# Reviewing a nanobody against a DUF4844 domain-containing protein

The target, a DUF4844 domain-containing protein from a Bacteroidota bacterium, presents a mostly helical site where hydrophobic and charged groups lie close together. A binder has to cover nonpolar side chains without stranding the nearby carboxylates, which are costly to take out of water. Everything said here about structures and binding is computed rather than measured.

Target sequence: MKKLLFFFISLFALHSVAVNKENKLQNNSPENIITGKLESFIKEKKFQPDEVLMYPGINSKPLKTKLTELVNESAKDFMQVAASNPSDESYQIKIKAGLERFNTYYSELSSEDLDRIYHYFEQLIEIVGLKNPGNYLKKWRYG

Starting nanobody: DVQLVESGGGLVQPGGSLRLSCAASESFLRILYMAWYRQGPGEQRELVAVINRYRNTYYADSVKGRFTISRDNAKNMVYLLMSNLRPEDTAVYYCNRVYLDPWGQGTQVTVSS

In silico complex, binder last:
Amino acid sequence: MKKLLFFFISLFALHSVAVNKENKLQNNSPENIITGKLESFIKEKKFQPDEVLMYPGINSKPLKTKLTELVNESAKDFMQVAASNPSDESYQIKIKAGLERFNTYYSELSSEDLDRIYHYFEQLIEIVGLKNPGNYLKKWRYG
Amino acid sequence: DVQLVESGGGLVQPGGSLRLSCAASESFLRILYMAWYRQGPGEQRELVAVINRYRNTYYADSVKGRFTISRDNAKNMVYLLMSNLRPEDTAVYYCNRVYLDPWGQGTQVTVSS
Repeated sequence: MKKLLFFFISLFALHSVAVNKENKLQNNSPENIITGKLESFIKEKKFQPDEVLMYPGINSKPLKTKLTELVNESAKDFMQVAASNPSDESYQIKIKAGLERFNTYYSELSSEDLDRIYHYFEQLIEIVGLKNPGNYLKKWRYG
Repeated sequence: DVQLVESGGGLVQPGGSLRLSCAASESFLRILYMAWYRQGPGEQRELVAVINRYRNTYYADSVKGRFTISRDNAKNMVYLLMSNLRPEDTAVYYCNRVYLDPWGQGTQVTVSS
């Protein structure tokens, strides 16, 4: 919802009055809004029980920590694309690379875990407003 | 990009029923979580019901036993059957994929005598 975007823009404007003279366009750019959302995504705890999604969570702390790092690495990849050369193809390359990071953990992941990873990537796609994410995410989960 | 369109709202009397519809532009078999939310006057948007692609459901306590979420994968539709409606069910109702930002315009439900 645009309420969240408006709220973040307002907070930056209030905190940066002295700096706003120099950085006014940068603070309000679409890139800065995307980076703020990705930073918020990275800060959220991952793979927790979630009653709304009917997701049981991951009980093993080492596994939960590692998988969280992998999801957050993809969010950082998206930040790099947003800051440098955003295109559908640039994001699609990062989606593929990010999903491939889970391959060595496949035997430790339940169907619910795979669905949760899929949904984290849908959240990333939505955050950056990617019009054409390609087919790799769907192929990764559903063949 | 997935586009979601809500419909079926209206004015009903207490104790009445309505069925809300949500049409999706993408194949529903690849949409893991669909939900209905509502926002009453001066209130925060709240979750009403969720259905996953296996048709498992979750309901907010305030609507349990009165509302039923369902999905028709062939038509790419999600429904909310609302029964025994009360004035406190008055709200704009939205469908969305869970935890995703873009919201449609919603459909108004008004329960009033």

Numbering runs sequentially along each chain, without an antibody scheme. All mutations are in the binder, and each round is compared with the working design, the best so far.

## Round 1: L32Y and N52I

Leu32 in CDR1 rests against target Asp115 and Tyr118, and Asn52 in CDR2 against target Met54. With tyrosine and isoleucine in their places, the nanobody is far less likely to bind, by the model. No reliable binding arrangement emerges, so contacts cannot show which mutation is responsible. The starting design stays.

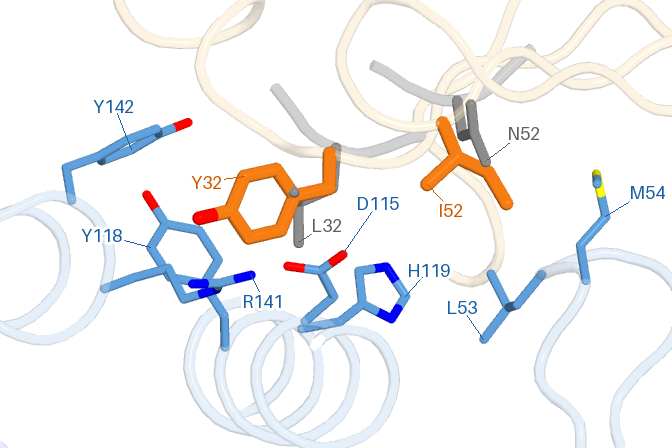
L32Y and N52I near target Met54, Asp115 and Tyr118, with old side chains gray, new ones orange and target residues blue. Each close-up shows one of several predicted models, with close polar atoms joined by dashes; the text follows the consensus of the predictions, so the two can differ.

## Round 2: Y33L and Y54H

The binder's Tyr33 (CDR1) touches target Leu53 and His119, while its Tyr54 (CDR2) hydrogen-bonds to target Asp115. The pair is predicted to be harmful and is dropped. Leu33 reaches only Leu53, and His54 finds no lasting partner. Either shorter side chain could account for the loss.

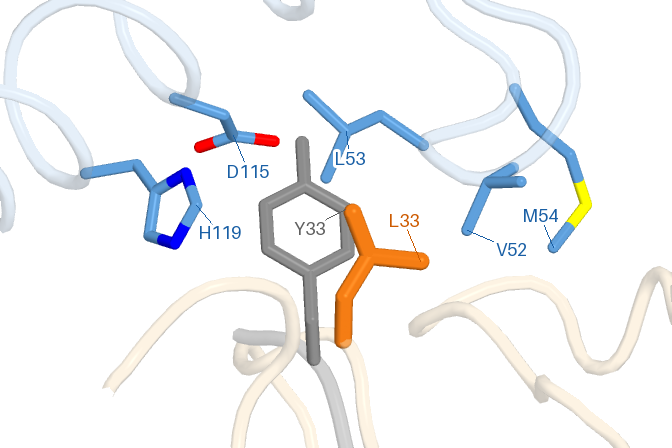
Y33L with target Leu53, Asp115 and His119.

## Round 3: L32W and Y33P

These CDR1 neighbours cover target Asp115 and Tyr118 (Leu32) and target Leu53 and His119 (Tyr33). The variant is expected to be a weaker binder. Pro33 keeps both partners, but Trp32 moves to target His119 and Glu122, and binder Arg30 loses its contacts. The bulky indole may rearrange the loop. Neither mutation is kept.

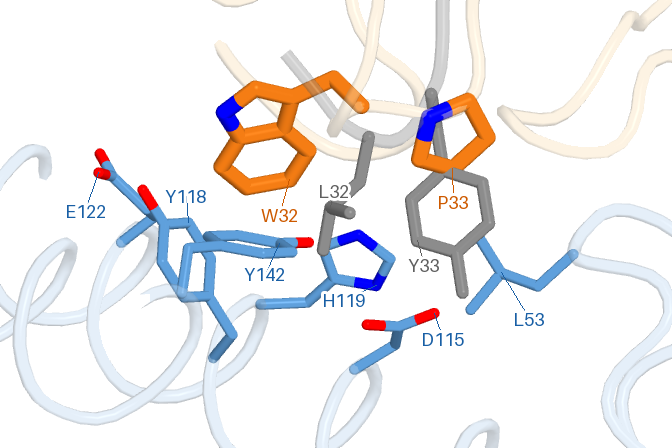
L32W and Y33P among target Leu53, Tyr118, His119 and Glu122.

## Round 4: L32P and Y58P

Leu32 lies on target Asp115 and Tyr118, and Tyr58 in CDR2 spans target Glu51, Val52 and Met54. By the model, the double proline variant is less likely to bind, and it is set aside. Pro32 preserves leucine's contacts, whereas Pro58 holds only Met54. Lost coverage or a strained CDR2 backbone may be the cost.

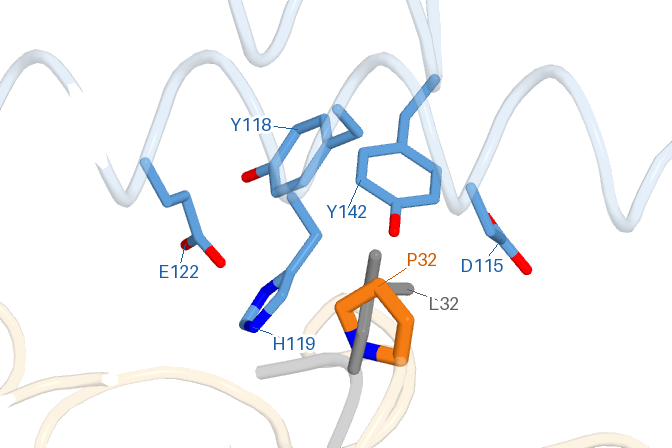
L32P beside target Asp115 and Tyr118.

## Round 5: L32P and D101G

Proline again replaces Leu32 over target Asp115 and Tyr118, now alongside a mutation of CDR3's Asp101, which grazes target Lys37 and Glu126. The result is expected to be a stronger binder and becomes the working design. Pro32 retains both partners, and the Gly101 backbone hydrogen-bonds to Glu126. Proline may stiffen CDR1 while glycine lets CDR3 settle, though their contributions cannot be separated.

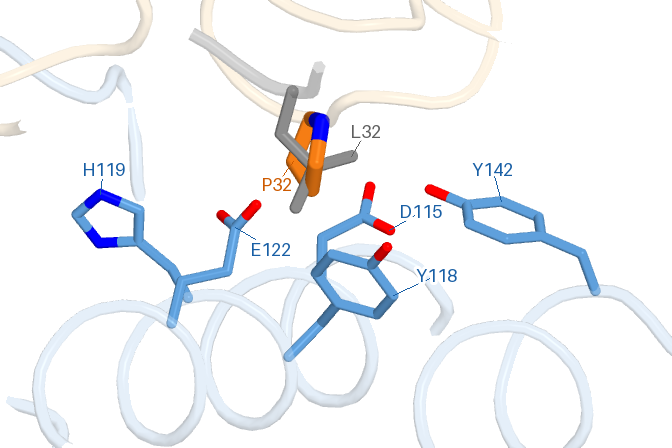
L32P with target Asp115, Tyr118 and His119.

## Round 6: R30G and Y54S

In the working design, binder Arg30 (CDR1) leans on target Tyr142, and binder Tyr54 on target Glu112. Trimming both is predicted to be helpful, and both mutations carry forward. The Gly30 backbone hydrogen-bonds to target Tyr118, while Ser54 has no consistent contact. Binder Tyr33 gains target Asp115, and binder Tyr99 gains target Asp50 and His119, suggesting that less bulk lets the loops seat better.

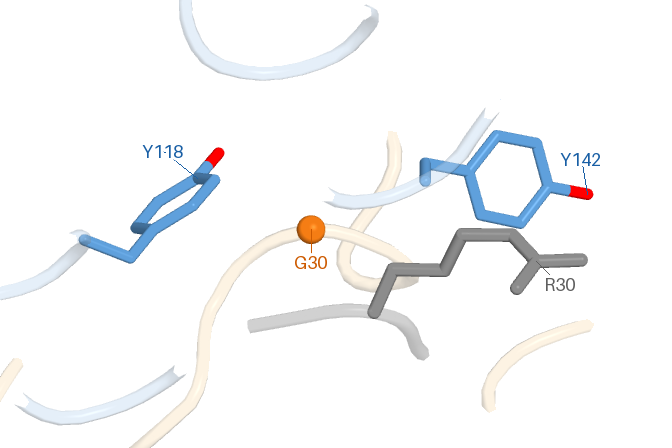
R30G next to target Tyr118 and Tyr142.

## Round 7: P32F and G101D

Pro32 sits on target Asp115 and Tyr118, and Gly101 makes the backbone bond to target Glu126. This variant is expected to be a much weaker binder and is discarded. Phe32 loses Tyr118, and Asp101 only brushes Glu126. A poorly fitting ring and the missing hydrogen bond could both contribute.

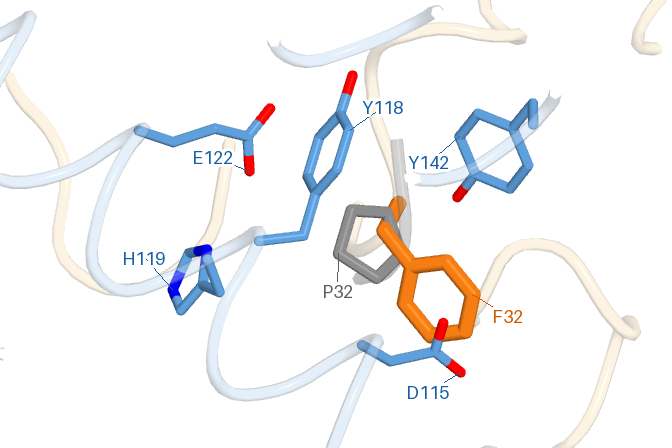
P32F near target Asp115 and Tyr118.

## Round 8: P32L and Y99H

Pro32 covers target Asp115 and Tyr118. Tyr99 in CDR3 hydrogen-bonds to target Asp50 and also contacts target Val52, Leu53 and His119. The model makes binding less likely, so the working design stands. Leu32 keeps proline's partners, but His99 touches only Leu53, and binder Arg53 loses its salt bridge to Asp115. Histidine probably lacks tyrosine's reach, although removing the proline may also matter.

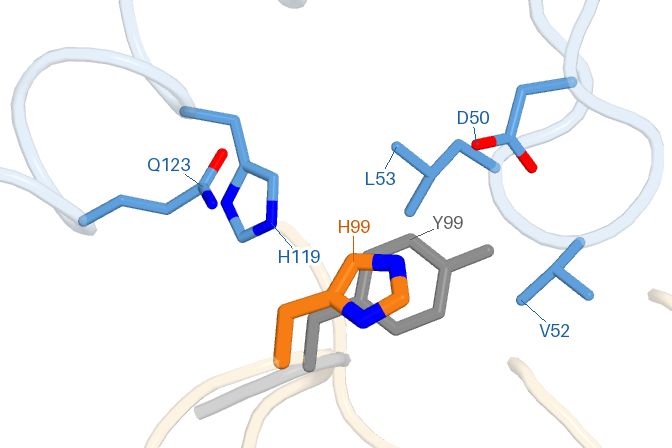
Y99H with target Asp50, Val52, Leu53 and His119.

## Round 9: I51S and R53M

In CDR2, Ile51 skims target Met54, and Arg53 forms a salt bridge with target Asp115 close to the positively charged target Arg141. The mutations are predicted to be harmless but bring no gain and are not kept. Ser51 makes no stable contact, and Met53 only grazes Asp115 and target Tyr142. Relief from repulsion may offset the lost bridge.

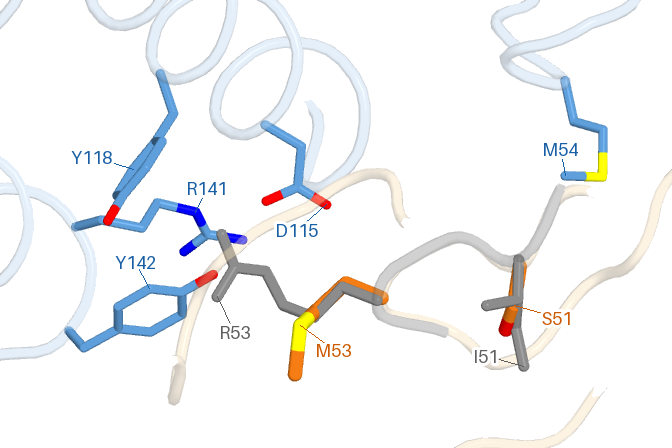
R53M and I51S near target Met54, Asp115 and Arg141.

## Round 10: R97Q and L100R

In CDR3, Arg97 forms salt bridges with target Glu122 and Glu126, while Leu100 lies across those residues and target Gln123. Moving the charge is predicted to be very harmful, and the pair is dropped. Arg100 takes over both bridges, and Gln97 hardly reaches Glu122. Charge pairing alone apparently cannot replace the original arrangement, including leucine's nonpolar packing.

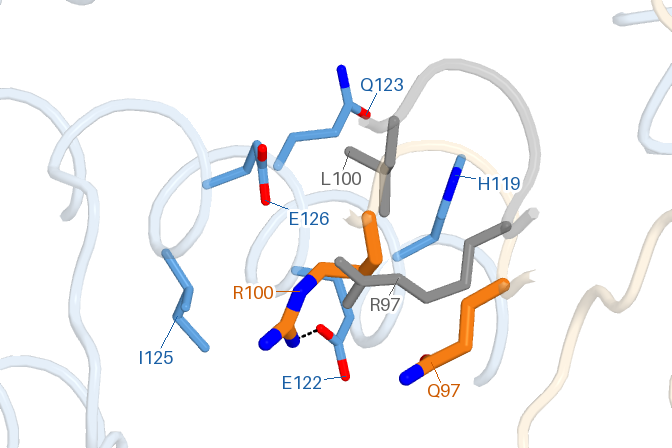
L100R and R97Q facing target Glu122, Gln123 and Glu126.

## Round 11: L29I and Y58W

Leu29 in CDR1 lightly touches target Tyr142, and Tyr58 covers target Glu51, Val52 and Met54. Binding is about as likely as before, by the model, and the working design stays. Both replacements keep the same partners, so the larger ring seems to add nothing useful.

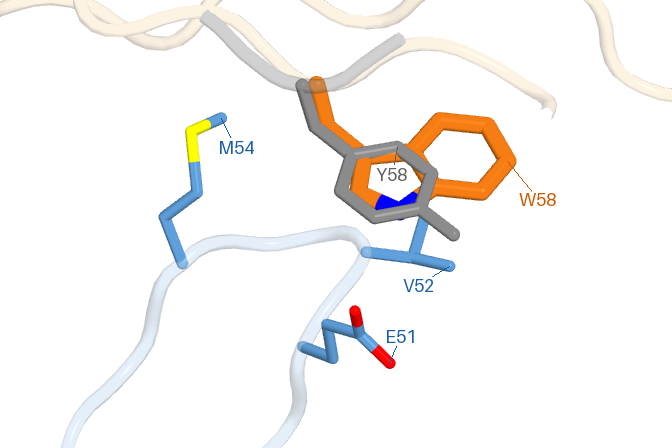
Y58W against target Glu51, Val52 and Met54.

## Round 12: Y33F and T57S

Tyr33 now contacts target Leu53, Asp115 and His119, while Thr57 in CDR2 just reaches target Met54. These conservative mutations are predicted to be harmless, though they are not adopted. Phe33 keeps all three contacts and Ser57 stays peripheral, suggesting that the hydroxyl at 33 is dispensable.

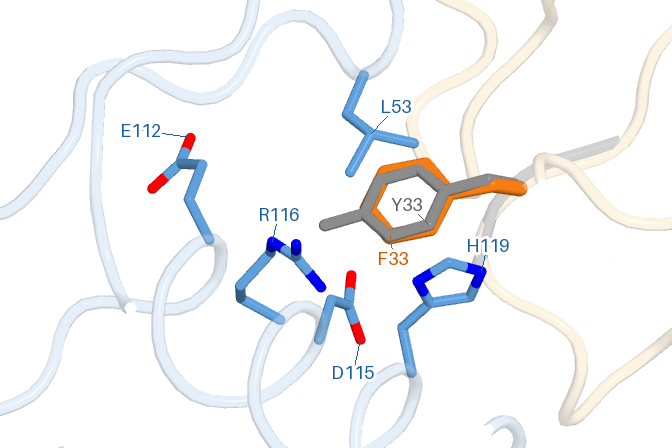
Y33F among target Leu53, Asp115 and His119.

## Round 13: R53Y and Y58N

Binder Arg53 pairs with target Asp115, and Tyr58 lies over target Glu51, Val52 and Met54. The variant is expected to bind about equally well and is not carried forward. Tyr53 settles on target Tyr142, while Asn58 keeps Met54 and hydrogen-bonds to the Glu51 backbone. The new interactions may compensate for the old.

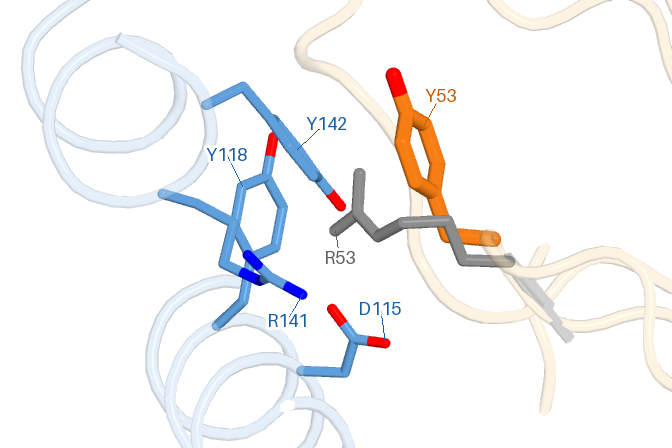
R53Y near target Asp115, Arg141 and Tyr142.

## Round 14: P32V and Y33F

Pro32 touches target Asp115 and Tyr118, and Tyr33 touches target Leu53, Asp115 and His119. A weaker binder is expected, so neither mutation stays. Val32 adds target Tyr142, but Phe33 and binder Arg53 both lose Asp115. Since Y33F was tolerated in round 12, valine is the likelier cause, perhaps through a change in loop shape.

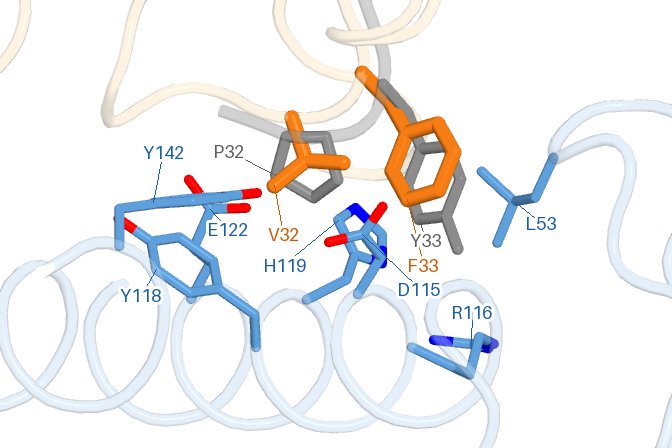
Y33F and P32V with target Leu53, Asp115, Tyr118 and His119.

## Round 15: R53W and L100K

Binder Arg53 bridges to target Asp115, and Leu100 covers target Glu122, Gln123 and Glu126. By the model, this variant is much less likely to bind, and it is discarded. Trp53 meets target Tyr142, Lys100 scarcely touches Glu126, and binder Tyr99 loses target Asp50 and Leu53. Position 53 has tolerated other replacements, so losing Leu100 probably matters more.

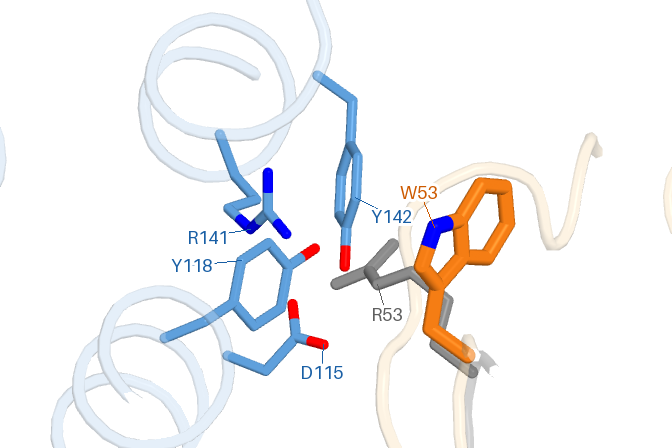
R53W beside target Asp115 and Tyr142.

## Round 16: I51S and G101E

Binder Ile51 has only a glancing contact with target Met54, and Gly101 bonds through its backbone to target Glu126. The pair is predicted to be harmless, and the working design is unchanged. Ser51 again lacks a partner, while Glu101 keeps the bond and rests against Glu126. Negative charge alone is therefore unlikely to explain the results with Asp101.

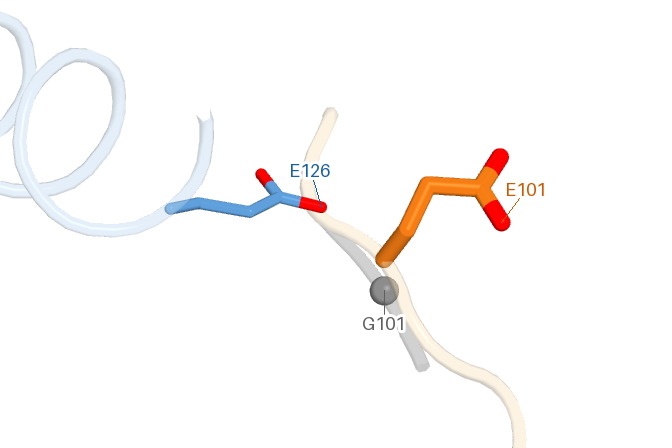
G101E next to target Glu126.

## Round 17: P32N and Y99L

Pro32 rests on target Asp115 and Tyr118, while Tyr99 links target Asp50, Val52, Leu53 and His119. Replacing both is predicted to be very harmful, and the variant is dropped. The binder shifts position, leaving Asn32 grazing Asp115 and target Tyr142, and Leu99 grazing His119 and target Phe8. Two anchors appear to have gone at once.

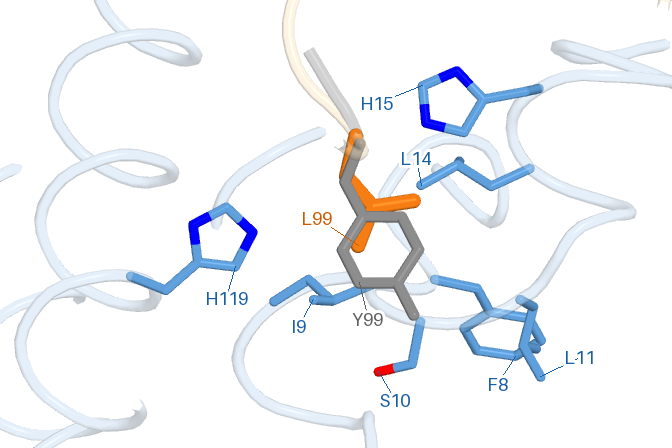
Y99L, with the earlier binder overlaid on the new pose, near target Phe8, Leu11 and His119.

## Round 18: Y33L and I51L

Tyr33 spans target Leu53, Asp115 and His119, and binder Ile51 lies at the edge of target Met54. The variant is expected to be a far weaker binder and is not kept. Leu51 remains peripheral, while Leu33 again holds only Leu53. Together with round 2, this points to the missing ring, although Leu51 could also disturb CDR2.

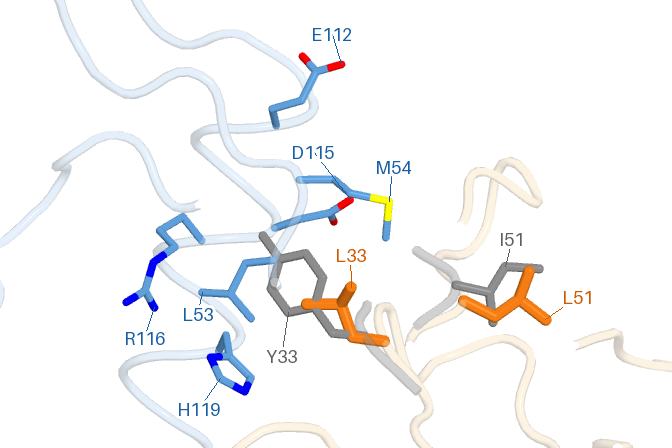
Y33L and I51L with target Leu53, Met54, Asp115 and His119.

## What the target wants

The best design comes from round 6 and carries R30G, L32P, Y54S and D101G. It has a confidently modelled interface and is expected to be a much stronger binder than the start.

Its sequence: DVQLVESGGGLVQPGGSLRLSCAASESFLGIPYMAWYRQGPGEQRELVAVINRSRNTYYADSVKGRFTISRDNAKNMVYLLMSNLRPEDTAVYYCNRVYLGPWGQGTQVTVSS

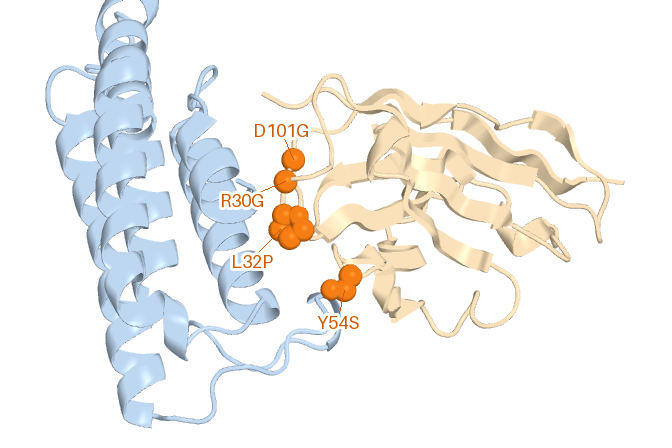
The whole final complex, with the target pale blue, the binder pale orange and side chains that differ from the start as orange spheres.

Because mutations came in pairs, individual preferences are inferences. In CDR1, the predictions favor glycine at 30 and proline at 32 against target Tyr118, then an aromatic ring at 33 across target Leu53, Asp115 and His119. In CDR3, they favor tyrosine at 99, reaching from target Asp50 to His119. They also favor arginine at 97 and leucine at 100 against target Glu122 and Glu126, with a backbone hydrogen bond from 101 to Glu126, which glycine or glutamate can supply.

CDR2 appears more permissive. Serine suffices at 54, position 53 can give up its salt bridge, and 58 accepts tyrosine, tryptophan or asparagine over target Met54. The predictions argue against bulky rings at 32, leucine at 33, proline at 58, shorter side chains at 99, and a positive charge in place of Leu100, however acidic that part of the target looks.